# Side-chain replacements in a minibinder against a DUF4440 protein

The starting design is an 80-residue minibinder, largely helical and ending in a hydrophobic tail. It finds no settled position on its target, a DUF4440 domain-containing protein from Archangium gephyra, represented here by what may be a single domain. All structures and effects below come from structure prediction, and no binding was measured.

Target: MGELFASGAVAQASSEAPAPDALFKELAALDGSLFDAFNGCELEKFTRHLTEDVEFYHDKGGLLRGRQPVRKQLAGGMCADASTRYRRELVPGSLKVYPLNDYFAAARKGTPHPYLYGAVQTGTQRIYVTQKGQKETPVAVAQFTHVWQYKNGKWLLSRMLSFDHQDVK

Starting binder: DEEEEAEEAFDIIIEIAEEVLEQFERRHDSGDDDDDDELPDLLFEVSYLARQLLKSFDPGSDKAFALRHIILRLFSFFIF

The two are predicted to dock like this:
């Protein structure tokens, strides 16, 4: 999961602030690993991507605060029954990534990203469902915004927003 | 018998699920009481019951289809 980008001895020793393409690739990989975990209902792997104080804003279901309430909703909801599984797909071409820098902070020693503290990640996602014995069918399309924190060489998801849900016609 | 009991449970579960969905869809103003927090737990409970009941019907039956459909509608409020 994060070994390649977190194995930063080479990147830290020789890297500058990541070029926009490099940051995009890094956050795209994080999106992939996060939702691979969800799609396999590997909830421990999923929650390890989250900050303790994560918040999930849903345009219909309200606000969840905290890693455990998010885990509980997944365990009791979309991952509750092996005979009914949901899959999240990032719409190809929709992902955008924007760096967040704190120029008030003292530059951090020995890091290629002296002011980077996070990233805003936006895009469009599709949700599918597979029920036992049935073909996978689409359920919804939604917009998302994710805020990732970058701290001590590690990316953690602190804010998830899913909104503008549209039923698939 | 067991089929008759499943048929009666089906009617009850569908009715409860529709009522829960109605309450969620009506929840849209800021002036509601503090009991609105109960709706997510109720949604999960009704969904659990619907999934258990689904096991009592042939997967290709109209009632199994209806149960799967109502479960999807219940979770539309919490999918990513």
């Amino acid at each position: 999961m994060g070994e390649l980008f977190a194995s930063g001895a080479v990147a830290q020793a020789s890297s500058e602030a990541p070029a926009p393409d490099a940051l995009f690739k890094e956050l795209a990989a994080l999106d992939g690993s996060l939702f691979d975990a969800f799609n396999g209902c590997e909830l421990e792997k999923f929650t390890r991507h989250l900050t303790e104080d994560v918040e999930f804003y849903h345009d219909k279901g309200g606000l969840l605060r905290g890693r455990q309430p998010v885990r509980k909703q997944l365990a009791g909801g979309m991952c509750a029954d092996a005979s009914t599984r949901y899959r999240r797909e990032l719409v190809p071409g929709s992902l955008k990534v924007y760096p967040l820098n704190d120029y008030f902070a003292a530059a951090r020693k020995g890091t290629p990203h002296p002011y980077l503290y996070g990233a805003v990640q936006t895009g469009t996602q599709r949700i599918y469902v597979t029920q036992k014995g049935q073909k996978e069918t689409p359920v919804a399309v939604a917009q998302f915004t994710h805020v990732w924190q970058y701290k001590n060489g590690k990316w953690l998801l602190s804010r998830m927003l899913s909104f503008d849900h549209q039923d698939v016609k | 018998d067991e089929e008759e009991e499943a048929e009666e449970a089906f009617d009850i579960i569908i009715e409860i699920a529709e009522e829960v969905l109605e309450q969620f869809e009506r929840r849209h103003d800021s002036g509601d009481d503090d009991d609105d927090d109960e709706l997510p737990d109720l949604l999960f409970e009704v969904s659990y019951l619907a999934r258990q009941l689904l096991k009592s019907f042939d997967p290709g039956s109209d009632k199994a289809f209806a149960l799967r459909h109502i479960i999807l509608r219940l979770f539309s409020f919490f999918i990513f």

Each step alters the template, the best design so far, and is judged against it. Replacements always refer to the binder.

## The second and third helices and the tail

The first step, Ile71Pro/Leu72Ile/Phe75Ile in the third helix, improves predicted binding and becomes the template. The binder now has a defined pose. Ile72 rests against target Val129 and Val139, Ile75 lies on Gly77, Met78 and Tyr86, and Pro71 only grazes Tyr86. Branched aliphatic side chains plausibly suit these nonpolar surfaces, although no single replacement can be credited.

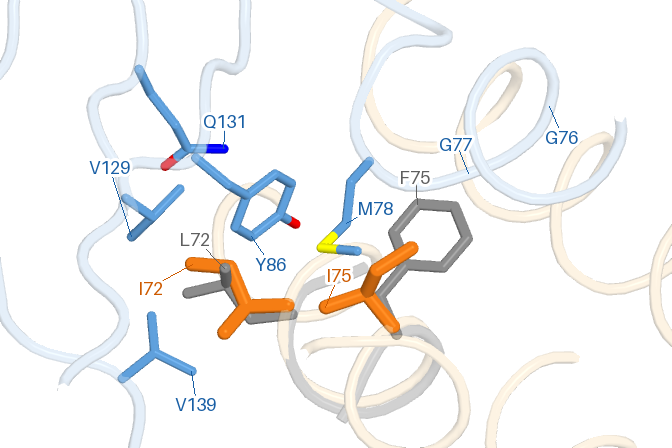
Phe75Ile and Leu72Ile near target Met78, Tyr86, Val129 and Val139, with old side chains gray, new ones orange and target residues blue. Here and below, any dashes link polar atoms that lie close in one sampled model; the text goes by what most predictions agree on, which may be fewer bonds.

Arg51Asp, in the second helix, scores far below the template. The arginine lay against target Ser83 and hydrogen-bonded to it, whereas the variant has no reliable pose. Aspartate is shorter and probably brings an unwelcome negative charge near target Asp81.

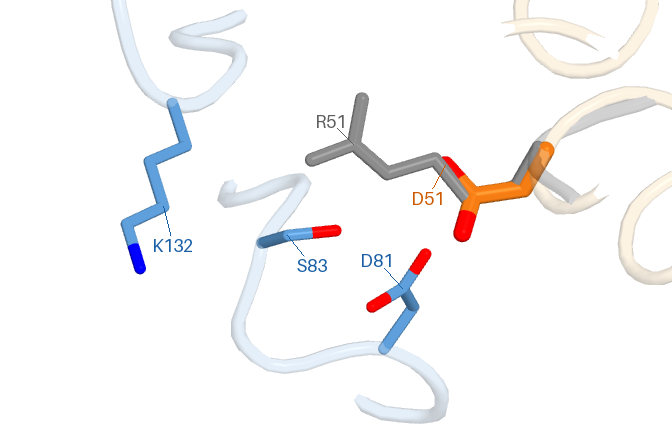
Arg51Asp, laid onto the earlier pose, beside target Asp81, Ser83 and Lys132.

With Phe44Val, in the same helix, the modelled interaction gets weaker and the pose becomes uncertain. Phe44 covered target Gly76 and Gly77. Glycines leave a helix backbone exposed to a flat ring, and valine is probably too short to cover it.

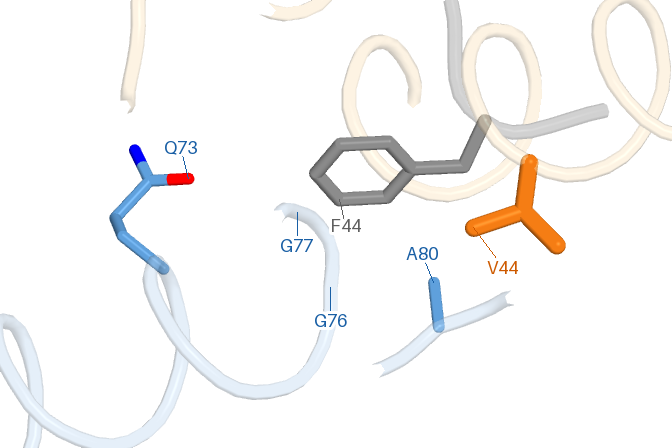
Phe44Val beside target Gln73, Gly76 and Gly77.

Phe80Leu, at the tip of the tail, is predicted to weaken binding greatly, leaving no defined pose. Phe80 sat in a target pocket formed by Phe35, Phe38, Phe46, Phe56, Leu74 and Met78, with its backbone hydrogen-bonded to His165. Leucine is also hydrophobic, so the pocket seems to need the size and shape of a ring.

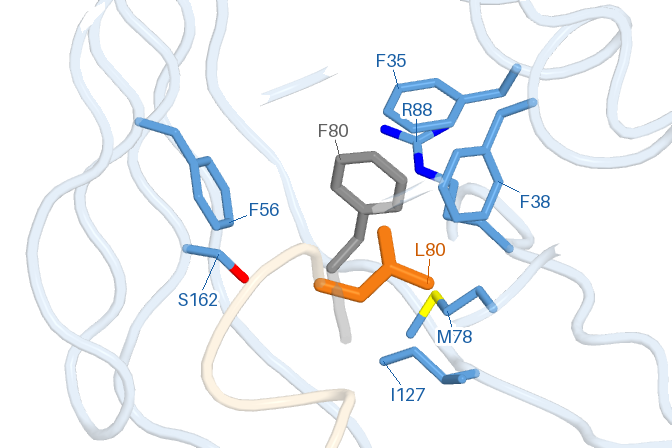
Phe80Leu among target Phe35, Phe38, Phe56 and Met78.

Tyr48Arg/Pro71Ile scores above the template and replaces it. Neither new side chain touches the target consistently, so direct contacts do not explain the gain. Restoring isoleucine may steady the third helix, since proline lacks the amide hydrogen used in helical bonding. Elsewhere, binder Phe44, Arg51 and Ile79 gain contact with target Gln73, Asp81 and Tyr86 respectively, while the hydrogen bonds from His28 to target Lys60 and from Arg51 to target Ser83 disappear.

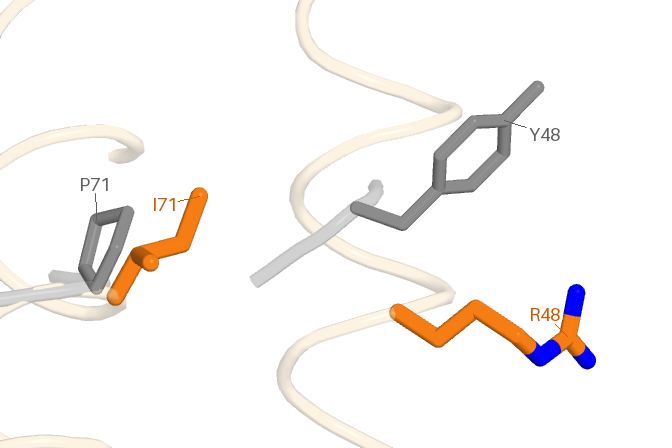
Pro71Ile and Tyr48Arg, with no target residue near enough to draw.

## The tail and the adjoining helices

Predicted binding is sharply reduced by Arg68Ile/Ile79Leu/Phe80Leu, which has no stable placement. Arg68, in the third helix, hydrogen-bonded to target Gln131, and Ile79 nestled against target Met78, Tyr86, Ile127 and His165. Because Phe80Leu alone was enough to undo the previous template's pose, little can be concluded about the other replacements.

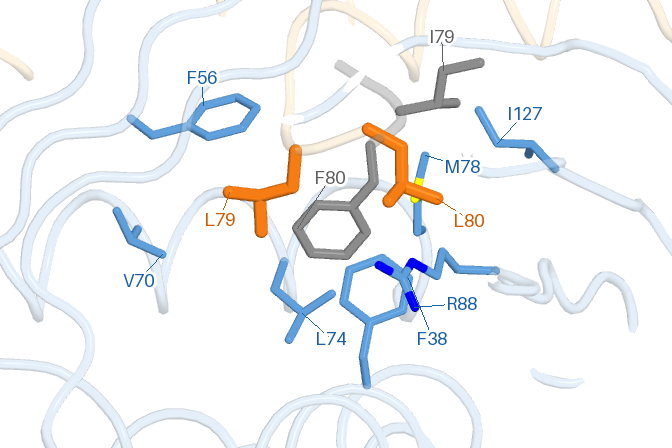
Phe80Leu and Ile79Leu near target Phe38, Phe56, Met78 and Ile127.

Ser76Asn/Phe80Tyr is predicted to weaken binding, though a pose survives. Ser76 only brushed target His58, while Asn76 hydrogen-bonds to target Asp167. Tyr80 stays among the pocket's phenylalanines and forms a hydrogen bond to target His146, but gives up Phe46, Leu74 and Met78. Binder Ile72 also leaves target Val129. The new polar bonds may not repay the lost nonpolar contact, although the two replacements cannot be separated.

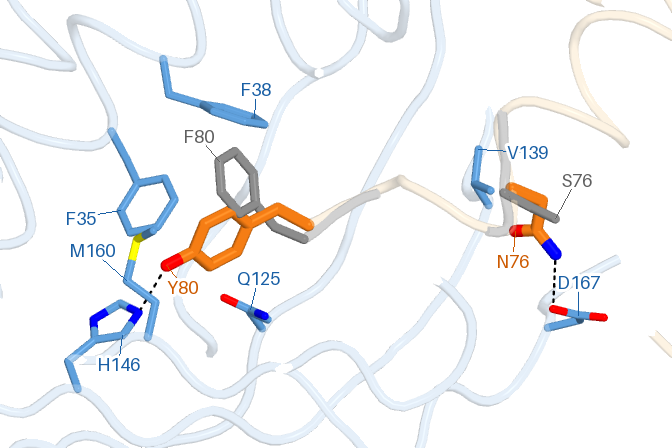
Phe80Tyr and Ser76Asn with target Phe35, Phe38, His146 and Asp167.

The modelled interaction gets much weaker with Pro59Glu/Ile75Phe/Phe80Gly, and the binder no longer settles. Pro59, in a loop, had only marginal contact with target Gln134. More probably, the harm comes from glycine emptying the aromatic pocket, from a ring replacing Ile75 against target Gly77, Met78 and Tyr86, or from both.

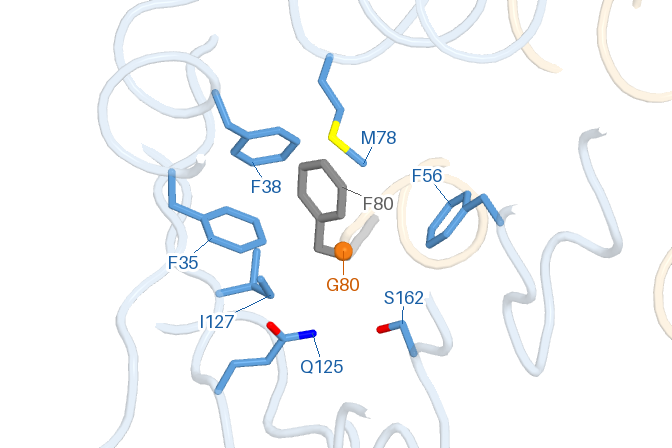
Phe80Gly among target Phe35, Phe38, Phe56 and Met78.

Arg51Gln/Phe78Trp scores below the template. Arg51 lay against target Asp81, whereas the neutral glutamine only skims Gly77, Ala80 and Asp81. In the tail, tryptophan keeps the phenylalanine's contact with target Gln73 and adds Gly61, while binder Ile75 loses target Met78. Removing a positive charge near Asp81 is a plausible cost, but the tryptophan may contribute.

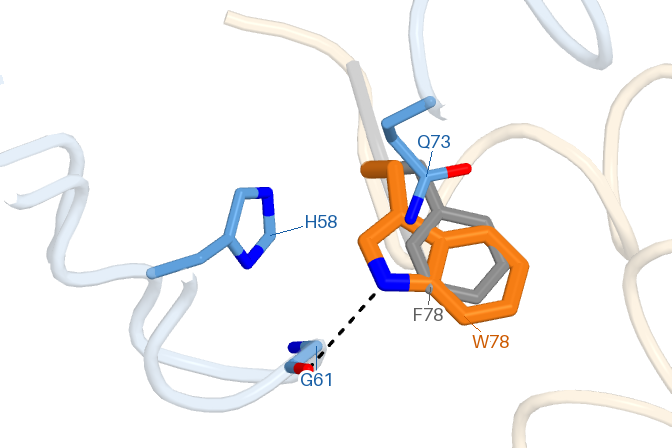
Phe78Trp beside target His58, Gly61 and Gln73.

Ile75Tyr reduces predicted binding severely and leaves the pose undefined. The space that isoleucine fills between target Gly77, Met78 and Tyr86 appears too tight for a ring. This agrees with the lack of a pose in both designs carrying Phe75.

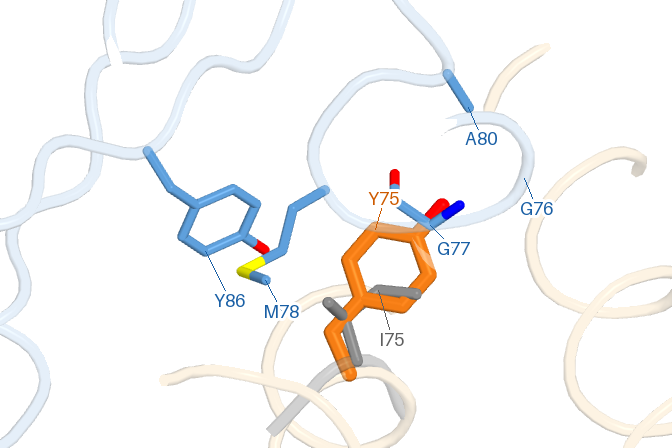
Ile75Tyr against target Gly77, Met78 and Tyr86.

Arg68His/Phe80Met falls far below the template in score, with no dependable pose. It removes both the arginine that bonded to target Gln131 and the ring in the pocket. Flexible methionine may substitute for that ring no better than leucine does, but its effect is not isolated.

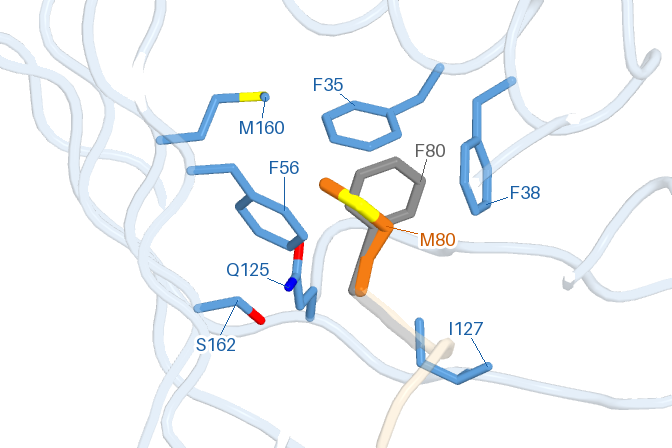
Phe80Met among target Phe35, Phe38, Phe56 and Met160.

For Arg68Glu/Phe77Lys, predicted binding is greatly reduced and the pose dissolves. Binder Phe77 lay along target Lys60, with a backbone-to-backbone hydrogen bond to Gly61. Lysine here might repel Lys60, while glutamate at 68 may not reproduce the arginine's contact with target Gln131. Either could account for the loss.

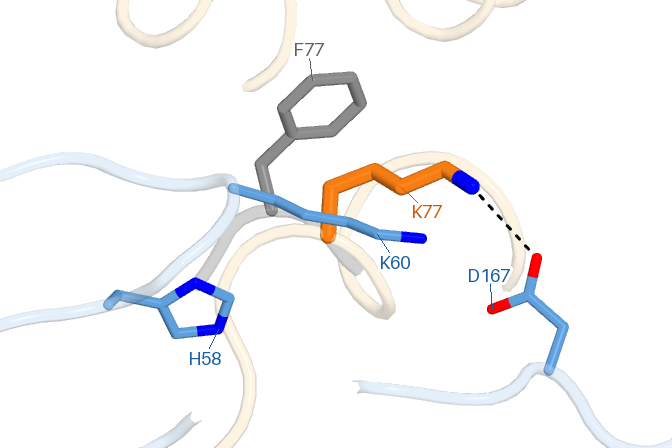
Phe77Lys near target His58, Lys60 and Asp167.

## The target surface from Lys60 to Asp81

Pro40Arg, in the second helix, is predicted to strengthen binding greatly and gives the next template. Proline made no lasting contact, but arginine reaches target Gln73, resting against it and forming a hydrogen bond. Binder Asp41 gains a salt bridge with target Lys72, and Arg68 adds a backbone hydrogen bond to target Gln131 and contact with Gln134. The long polar side chain seems to extend the interface and help seat its neighbours.

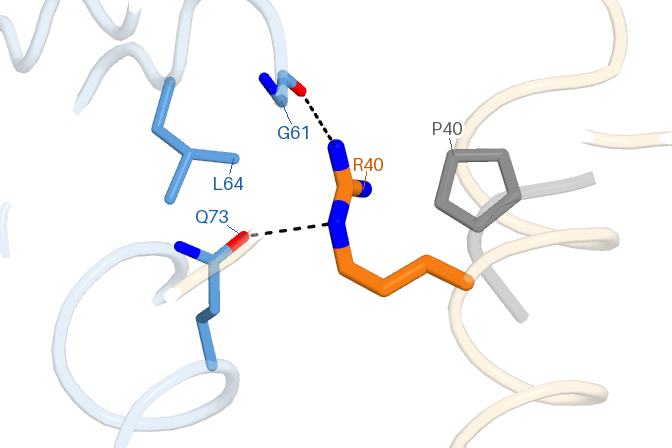
Pro40Arg near target Gly61, Leu64 and Gln73.

With Arg51Ile, the modelled interaction gets far weaker. Isoleucine still touches target Asp81 and adds Ala80, but cannot complement the acid's charge. Along the same helix, Arg40 stops resting on target Gln73, Asp41 loses its salt bridge, and Phe44 leaves target Gly77. Together with the aspartate and glutamine variants, this suggests that a long, positive side chain here helps hold the helix in place.

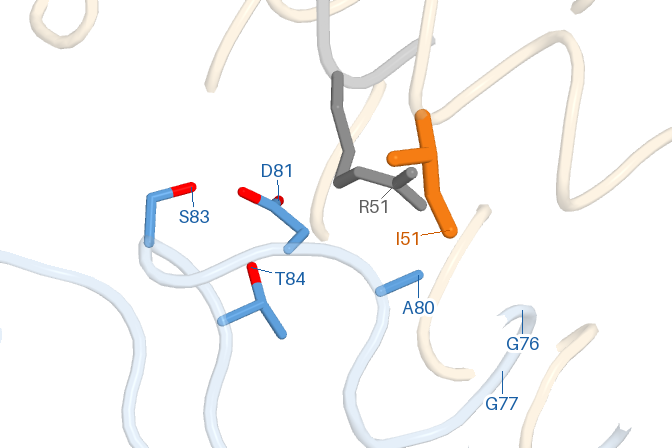
Arg51Ile beside target Ala80, Asp81 and Ser83.

Phe77Tyr, in the tail, improves predicted binding and is carried forward. Like phenylalanine, tyrosine lies along target Lys60 and keeps backbone hydrogen bonds to His58 and Gly61. Meanwhile, binder Arg40 loses its hydrogen bond to target Gln73 and approaches the like charge of Lys72. These contacts do not explain the improvement.

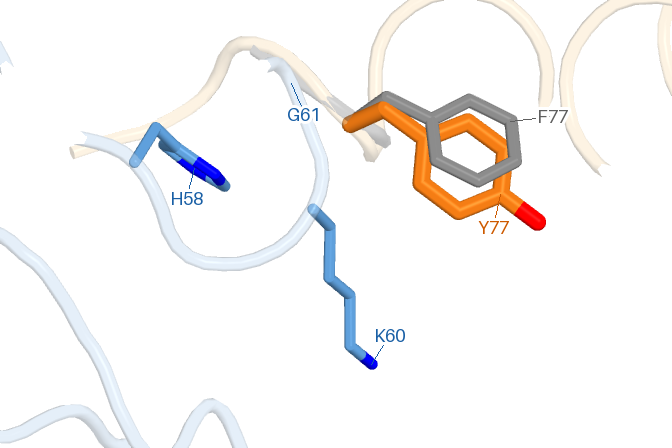
Phe77Tyr beside target His58, Lys60 and Gly61.

## What the target asks of a binder

The design from that last step is the best overall, scoring far above the start with a confidently predicted interface. It carries Pro40Arg/Tyr48Arg/Leu72Ile/Phe75Ile/Phe77Tyr, position 71 having returned to isoleucine.

Final binder: DEEEEAEEAFDIIIEIAEEVLEQFERRHDSGDDDDDDELRDLLFEVSRLARQLLKSFDPGSDKAFALRHIIIRLISYFIF

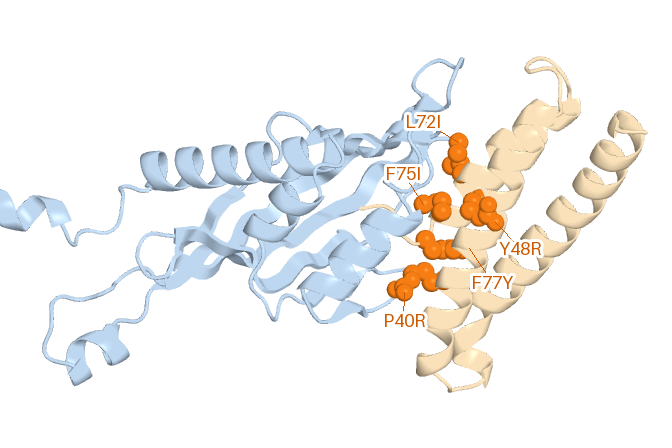
The final complex, with the target pale blue, the binder pale orange and side chains that differ from the start shown as orange spheres.

The predictions favor a tail anchored by Phe80 in the target's aromatic pocket. Ile79 supplies neighbouring nonpolar contact, and an aromatic residue at 77, preferably tyrosine, lies along target Lys60 while the tail's backbone bonds to His58, Gly61 and His165. In the third helix, they favor isoleucine at 75 against target Gly77 and Tyr86. Ile72 by target Val129 and Val139 and Arg68 by target Gln131 also belong to the interface, though neither is tested alone. The second helix does best with Arg40 at target Gln73, Phe44 over the glycine pair, and Arg51, which in the final design forms a salt bridge with target Asp81.

The predictions argue against an aliphatic residue at 80, a ring at 75, a small side chain at 44, and an acidic or hydrophobic residue at 51. Tyrosine at 80 and lysine at 77 also look unfavorable, but that evidence comes only from combined replacements.